# Fitting an antibody to the acidic loop, strands and helix of a HicB antitoxin

This site asks one binder to handle an acidic loop, strands bearing lysines, and a helix with exposed hydrophobic side chains. The target is a type II toxin-antitoxin system HicB family antitoxin from a Chloroflexota bacterium, possibly one domain of it.

Target: MNPQHYSMLIQWDDEDNIYIVSIPELKLKTHGKTYDEAVKNALEVIELWLEVATSDGRPIPPPQKYVA

Starting antibody Fv: VH: EVQLVQSGAEVKKPGSSVKVSCKASGGSFSNYFINWVRQAPGQGLEWMGGIDPFFGTTNYAQKFQGRVTITADESTSTAYMELSSLRSEDTAVYFCARGSPSGIFGLDIWGQGTMVTVSS VL: QSVLTQPPSASGTPGLRVTISCSGSSSNIGRYLINWYQHLPGTAPKLLIHSNSSRPSGVPDRFSGSKSGTSASLAISGLQSEDEADYYCAAWYITSGSWVFGGGTKLTVL

This is the structural model for those sequences.
Amino acid sequence: MNPQHYSMLIQWDDEDNIYIVSIPELKLKTHGKTYDEAVKNALEVIELWLEVATSDGRPIPPPQKYVA
Amino acid sequence: EVQLVQSGAEVKKPGSSVKVSCKASGGSFSNYFINWVRQAPGQGLEWMGGIDPFFGTTNYAQKFQGRVTITADESTSTAYMELSSLRSEDTAVYFCARGSPSGIFGLDIWGQGTMVTVSS
Amino acid sequence: QSVLTQPPSASGTPGLRVTISCSGSSSNIGRYLINWYQHLPGTAPKLLIHSNSSRPSGVPDRFSGSKSGTSASLAISGLQSEDEADYYCAAWYITSGSWVFGGGTKLTVL
Repeated sequence: MNPQHYSMLIQWDDEDNIYIVSIPELKLKTHGKTYDEAVKNALEVIELWLEVATSDGRPIPPPQKYVA
Repeated sequence: EVQLVQSGAEVKKPGSSVKVSCKASGGSFSNYFINWVRQAPGQGLEWMGGIDPFFGTTNYAQKFQGRVTITADESTSTAYMELSSLRSEDTAVYFCARGSPSGIFGLDIWGQGTMVTVSS
Repeated sequence: QSVLTQPPSASGTPGLRVTISCSGSSSNIGRYLINWYQHLPGTAPKLLIHSNSSRPSGVPDRFSGSKSGTSASLAISGLQSEDEADYYCAAWYITSGSWVFGGGTKLTVL
């Protein structure tokens, strides 16, 4: 699985002054103080999730496909 | 500044239930996981379970499955842990702790702890 | 069911370095991110290290974490009397969202 194929919803949170990244296929969240940091952290957590799931033989949800 | 403030100490009889509250202030509530960790006298820290208010999911340590219920009320920024069928070995300090939006940043903010004593 | 094993006690001399170990298996330490927590009885635990070796803001750089194979370590350099506390390693299981804590190490500063 390519980590960069998973969906990211990136939203600004005024309460904490951070960017929240949600990854719905894997039910993961992360954050960053900048947009770039948030995306970098999201890719790291996806990669870790996939590595652990593969090692454990867990089902891996496929990335959502774009539909025009 | 983010704080977690827990409800006060409780004394309970065996077979009853206890519900401990954990109120968050100074930051967003639904962005973070709320976890419950206890420490019985002379023992180490023990994770009981947690809730992700954003995805609406809970998970529980197998040891507590069926006895623990963790809930969240976003309107009051408060999480709750209810433990039923109490036994004397459930005497412990119960902590709530915040996990950052991803667990890779650990449990960074902890409540002050709630002493629960189970005695007849 | 994975167990993280810590020595029940450790001691160190002021100004010197002490290391606290956390032993596990390839199915926990070898696979998951390791955290370290400081706990002074009567207070709330404090996060010292997350992601094997990262310090959150406000944690002095004399605290360091490392992981190798099935073992993790917390090192404290320049040991101070206020470092006398209980120390816990913990693993976060990203796919289940579960936490497992080690048994804890009581550090005495002599």

All structures and outcomes here are computed from models of the interface, not measured. Binder residues carry H: or L: for the heavy or light chain and are numbered sequentially along each; unprefixed residues are the target's. Each round modifies the running best.

## The heavy chain at the loop and strands

Round 1 makes the swap H:F55→I in CDR-H2, where the phenylalanine rests against K27 and K29. We'd expect weaker binding than the starting design's. No reliable pose emerges, but a flat ring may cover the lysines' hydrocarbon stems better than a branched chain.

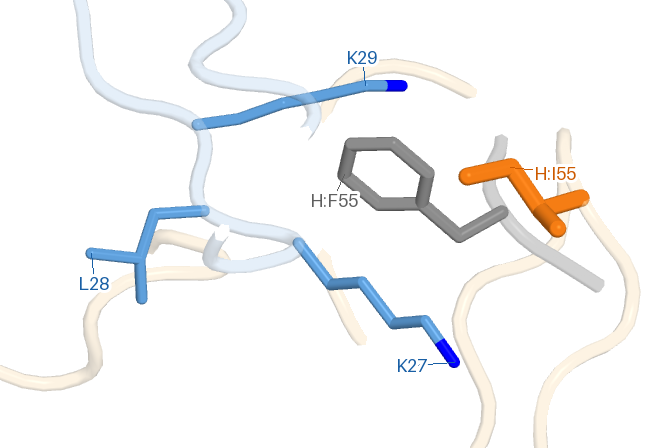
H:F55→I near K27, L28 and K29, with the old side chain gray, the new one orange and target residues blue. Throughout, dashed lines are the polar contacts of just the one model drawn; the text counts only contacts that most of the models share.

Round 2 pairs H:S28→T with H:D52→L. The CDR-H1 serine hydrogen-bonds to D16, and the CDR-H2 aspartate forms a salt bridge with K29. Once both are introduced, the predicted interaction weakens. The pose is uncertain; leucine cannot form that bridge, though either swap could be responsible.

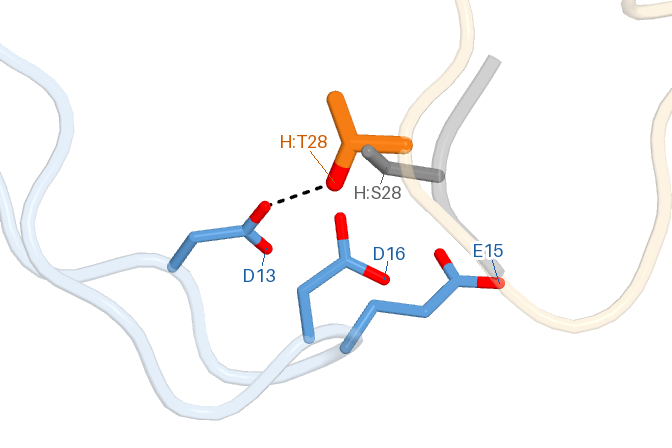
H:S28→T near D13, E15 and D16.

Round 3 revisits the D16 bond and the lysine packing with H:S28→A and H:F55→Q. The short version: likely worse binding. The model settles on no clear pose, and losing either the hydroxyl or the ring could matter.

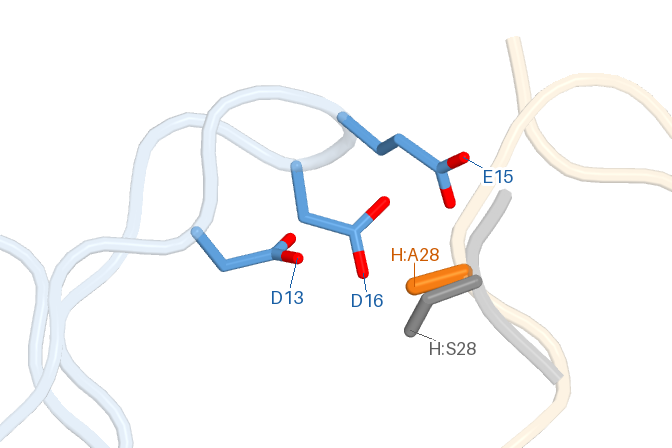
H:S28→A beside D13, E15 and D16.

Round 4 tries H:N31→Y in CDR-H1. The asparagine hydrogen-bonds to D13, touches I20 and bonds through its backbone to K29. This variant is predicted to bind much better and becomes the running best. Tyrosine lies across I20, K29, T30 and H31, hydrogen-bonding to the latter two. That broader coverage probably outweighs the lost H:D52 salt bridge.

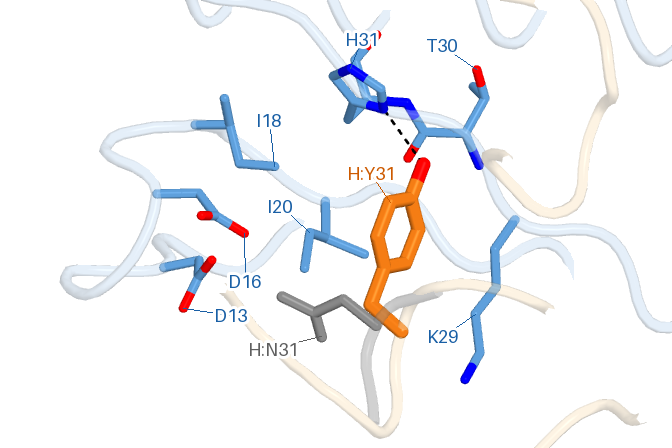
H:N31→Y among D13, D16, I18, I20, K29, T30 and H31.

## Where the heavy and light chains share the site

Round 5 combines H:F54→Y, H:S102→N and L:Y32→D. H:F54 grazes K29, while L:Y32 leans on V52. H:S102, in CDR-H3, pairs backbone to backbone with K29, bonds to T30 and touches V45. This binder is a far weaker predicted hit than the running best. The new tyrosine meets S22 and K29, but the asparagine loses the backbone pairing and the aspartate finds no lasting partner. Both losses are plausible causes.

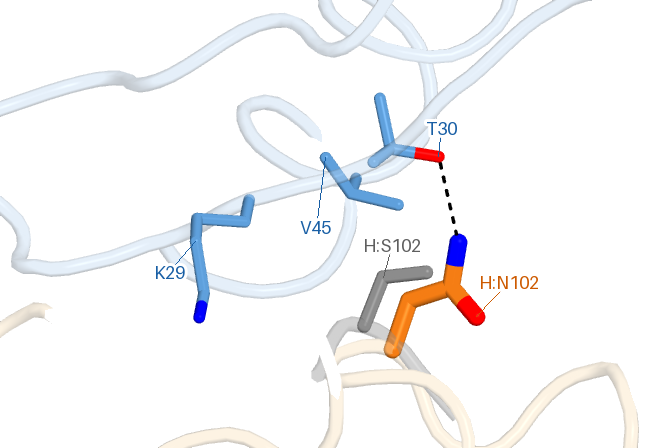
H:S102→N near K29, T30 and V45.

Round 6 tests H:F105→L and L:W92→G. The phenylalanine sits against H31; the CDR-L3 tryptophan has no stable target contact. In the model, these swaps leave the binder less sticky. Neither new residue holds the target, and H:S102 loses its contacts, perhaps because smaller side chains let the loops shift.

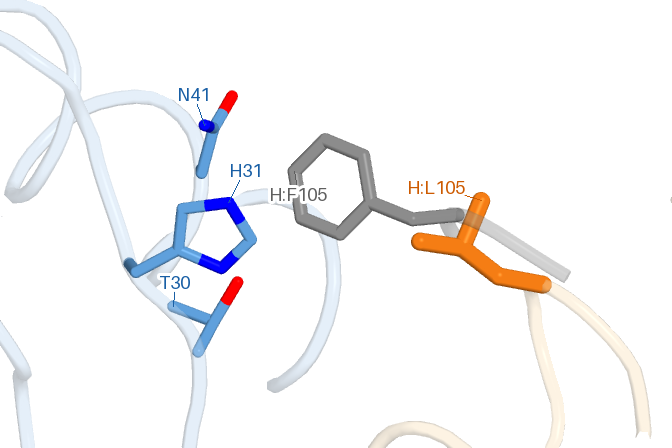
H:F105→L near T30, H31 and N41.

Round 7 introduces H:P101→E and L:I94→F. The proline touches K29, and the isoleucine nestles among L28, L48, W49 and V52. We'd expect much weaker binding than the running best's. With no trustworthy pose, a loosened CDR-H3 and an overfilled hydrophobic patch remain guesses.

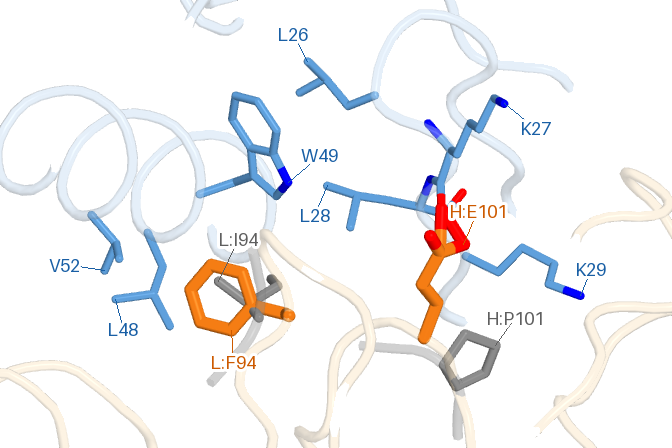
L:I94→F and H:P101→E with L26, K27, L28, K29, L48, W49 and V52.

Round 8 makes H:S28→R, replacing a serine that now hydrogen-bonds to D13 and D16. With arginine in place, the modelled interaction weakens. It does form salt bridges with D13, D14 and E15, so the contacts alone don't explain the result. Exposed charge pairs may barely repay the cost of shedding water and immobilizing a long side chain.

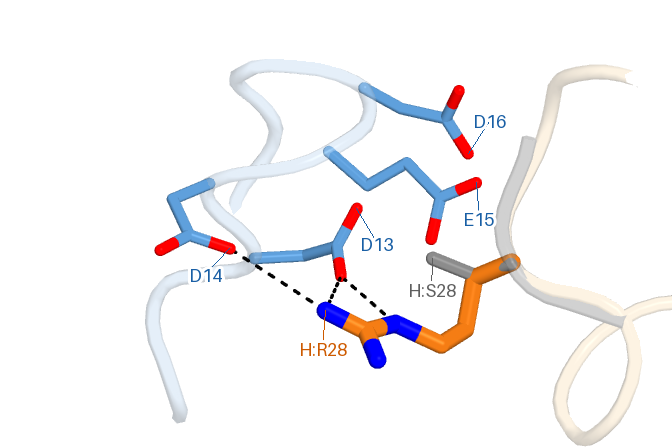
H:S28→R beside D13, D14, E15 and D16.

Round 9 brings H:F54→W, H:S102→K and L:T95→M. The first position skims K29, the second holds K29, T30 and V45, and the third contacts W49, V52, A53 and R58. In short: likely far worse binding. No dependable pose is found; every replacement is larger, so crowding is possible.

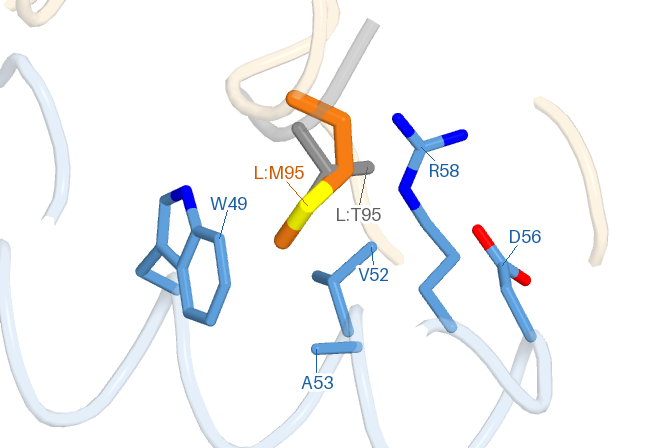
L:T95→M near W49, V52, A53, D56 and R58.

## CDR-H1, CDR-H3 and the CDR-L3 loop

Round 10 pairs the reversion H:Y31→N with L:W92→Y. The tyrosine spans I20 and K29 through H31, while the tryptophan still has no regular target partner. This variant is predicted to bind better, and both swaps carry forward. Asparagine bonds to D13 and D16, H:Y32 regains D16, and the H:D52 salt bridge returns.

The new running best differs from the start only by L:W92→Y, so that swap accounts for its advantage over the start. L:Y92 makes no persistent target contact, which suggests an indirect effect on loop shape.

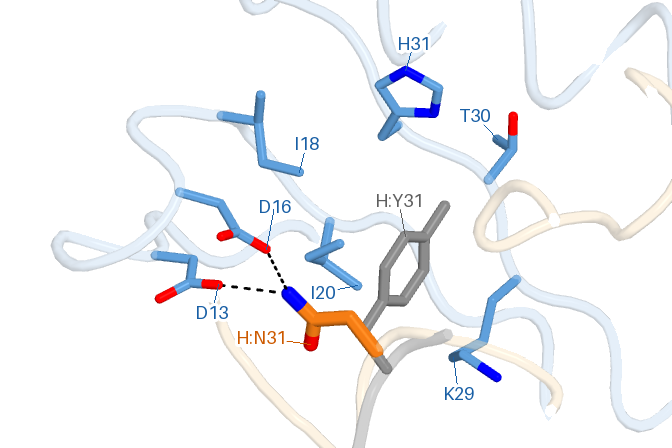
H:Y31→N among D13, D16, I18, I20, K29, T30 and H31.

Round 11 tries H:S102→I alone, where serine pairs with the K29 backbone and touches T30. The result is a much weaker predicted hit. Isoleucine engages H31 instead, and CDR-H1 loses contacts with D16. As with asparagine, the backbone pairing disappears, suggesting that it needs a small side chain.

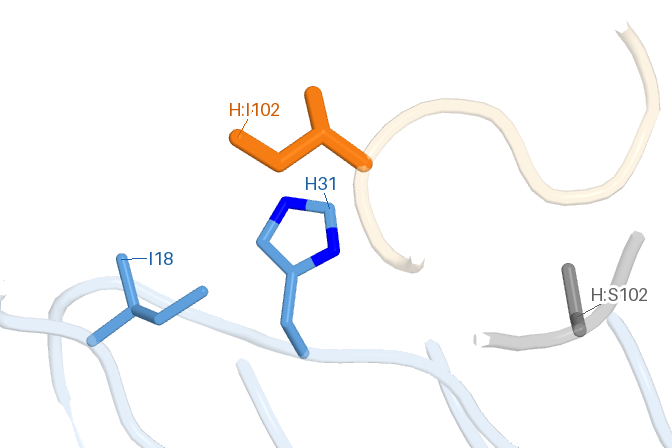
H:S102→I near I18 and H31, with the old binder laid onto the new pose.

Round 12 combines L:N28→K, L:T95→S and L:G97→F. Only the threonine has consistent contacts, with W49, V52, A53 and R58. Together, the swaps make the modelled binder stickier, and all join the running best. L:F97 reaches L28, L:S95 keeps the backbone bond to R58, and L:K28 stays unengaged. Elsewhere, L:R31 bridges to E51 and L:S96 meets R58. Added hydrophobic coverage may help, but no swap is isolated.

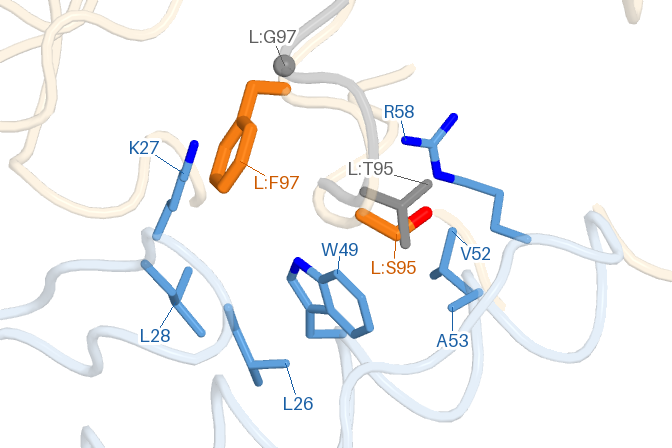
L:T95→S and L:G97→F with L26, K27, L28, W49, V52, A53 and R58.

Round 13 tests H:Y32→K, H:S100→Q and L:S95→T. The tyrosine rests on and bonds to D16, H:S100 brushes H31, and L:S95 lies on the helix and bonds to R58. We'd expect binding to fall below the running best's. Lysine bridges to D13, E15 and D16, and glutamine bonds to D16, but H:S28 and H:N31 lose their bonds to D16, and the R58 bond goes too. The new partners may simply displace a better-fitting network.

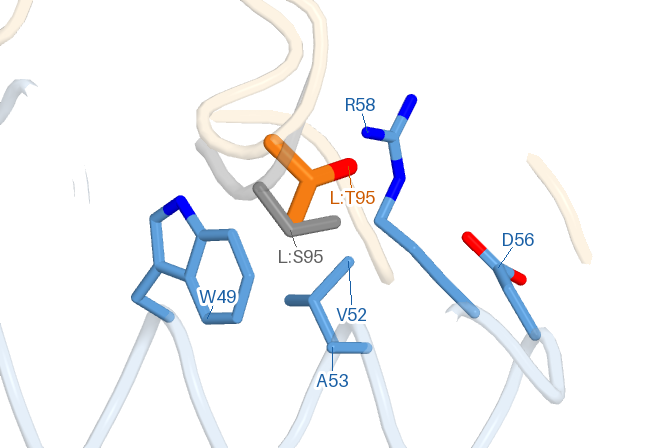
L:S95→T near W49, V52, A53, D56 and R58.

## Aromatic positions and their neighbors

Round 14 makes H:F33→A at a CDR-H1 position with no sustained target contact. Once alanine is introduced, the predicted interaction weakens sharply. No clear pose remains, and direct contacts offer no explanation; the ring may brace the surrounding loops.

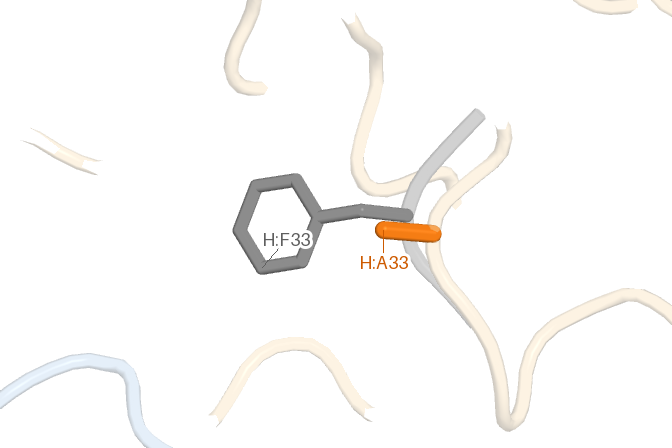
H:F33→A, with no target residue close enough to be drawn.

Round 15 tries H:F105→M, replacing the ring against H31. The short version: likely little change, so the running best stays. Methionine only grazes H31, and the L:R31 bridge to E51 lapses, suggesting that neither contact is decisive here.

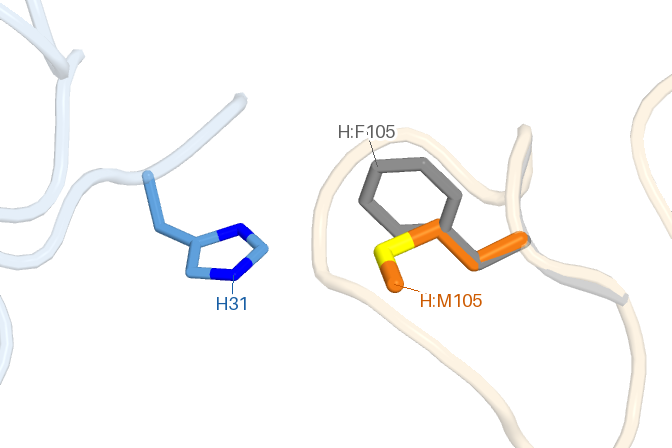
H:F105→M beside H31.

Round 16 combines L:K28→N, L:S95→T and L:F97→R. The lysine is unengaged, the serine meets the helix and R58, and the phenylalanine covers L28. This variant is predicted to bind much worse. Threonine keeps similar contacts, while arginine leaves L28 to bond with the backbone of L26 and K27. Trading hydrophobic packing for a positive charge beside a lysine may be costly, though the reversions could contribute.

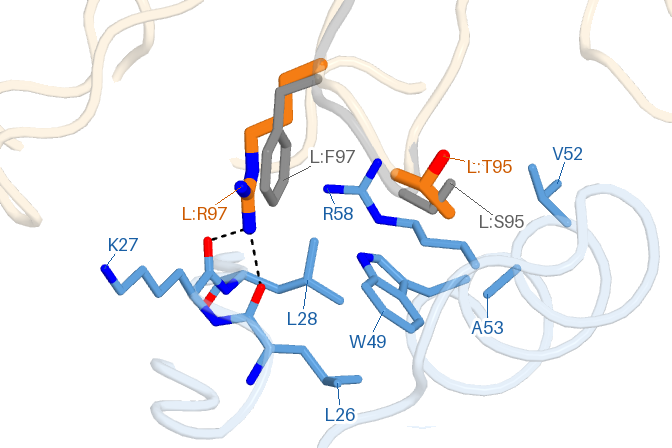
L:S95→T and L:F97→R with L26, K27, L28, W49, V52, A53 and R58.

Round 17 introduces H:S28→T, H:F55→M and H:T57→P. The serine bonds to D13 and D16, the phenylalanine covers P24, K27 and K29, and the threonine skims K27. This is a far weaker predicted hit, with no reliable pose. The first two positions have already fared poorly when changed, and proline may also distort CDR-H2.

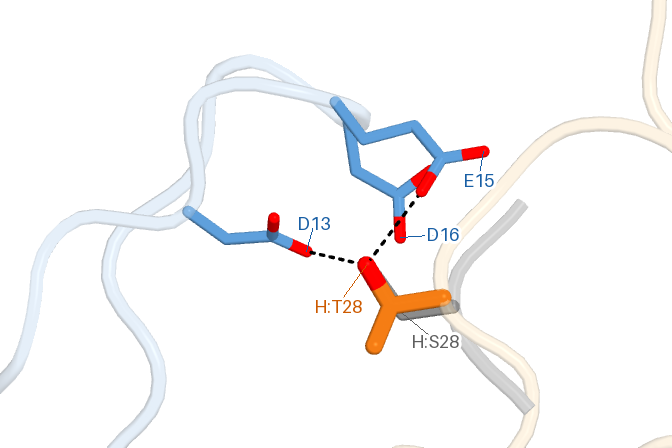
H:S28→T close to D13, E15 and D16.

Round 18 combines H:S102→I, L:S96→W and L:F97→M, whose old residues contact K29 and T30, R58, and L28, respectively. The swaps render the modelled binder much less sticky. The pose is unresolved, but H:S102→I was damaging alone and could be enough.

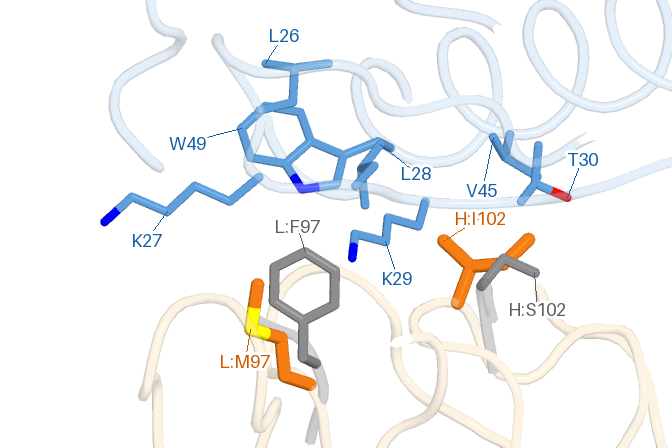
H:S102→I and L:F97→M with L26, K27, L28, K29, T30, V45 and W49.

## What this target wants

The best design comes from round 12 and carries L:N28→K, L:W92→Y, L:T95→S and L:G97→F. It has a confidently modelled interface and is predicted to bind far better than the start.

Final design: VH: EVQLVQSGAEVKKPGSSVKVSCKASGGSFSNYFINWVRQAPGQGLEWMGGIDPFFGTTNYAQKFQGRVTITADESTSTAYMELSSLRSEDTAVYFCARGSPSGIFGLDIWGQGTMVTVSS VL: QSVLTQPPSASGTPGLRVTISCSGSSSKIGRYLINWYQHLPGTAPKLLIHSNSSRPSGVPDRFSGSKSGTSASLAISGLQSEDEADYYCAAYYISSFSWVFGGGTKLTVL

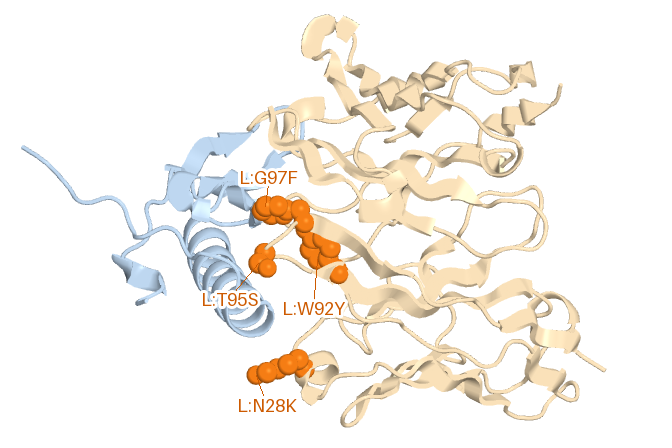
The final complex, with the target pale blue, the binder pale orange and side chains that differ from the start as orange spheres.

At the acidic loop, the predictions favor neutral hydrogen bonders: H:S28, H:N31 and H:Y32, although tyrosine also serves at H:31. Along the strand, they favor a small H:S102 paired with the K29 backbone and an aromatic H:F55 over the lysines, with H:P101 and the H:D52 salt bridge retained. H:105 accepts phenylalanine or methionine.

At the hydrophobic patch formed by L28 and the helix, the favored set is L:I94, L:F97 and L:Y32, with a small L:S95 alongside, though these were only tested in combinations. Behind the contacts, aromatic H:F33 and L:Y92 appear to provide support.

The predictions argue against enlarging H:102, adding positive charge merely because the target loop is acidic, and trimming a ring just because it does not touch the target.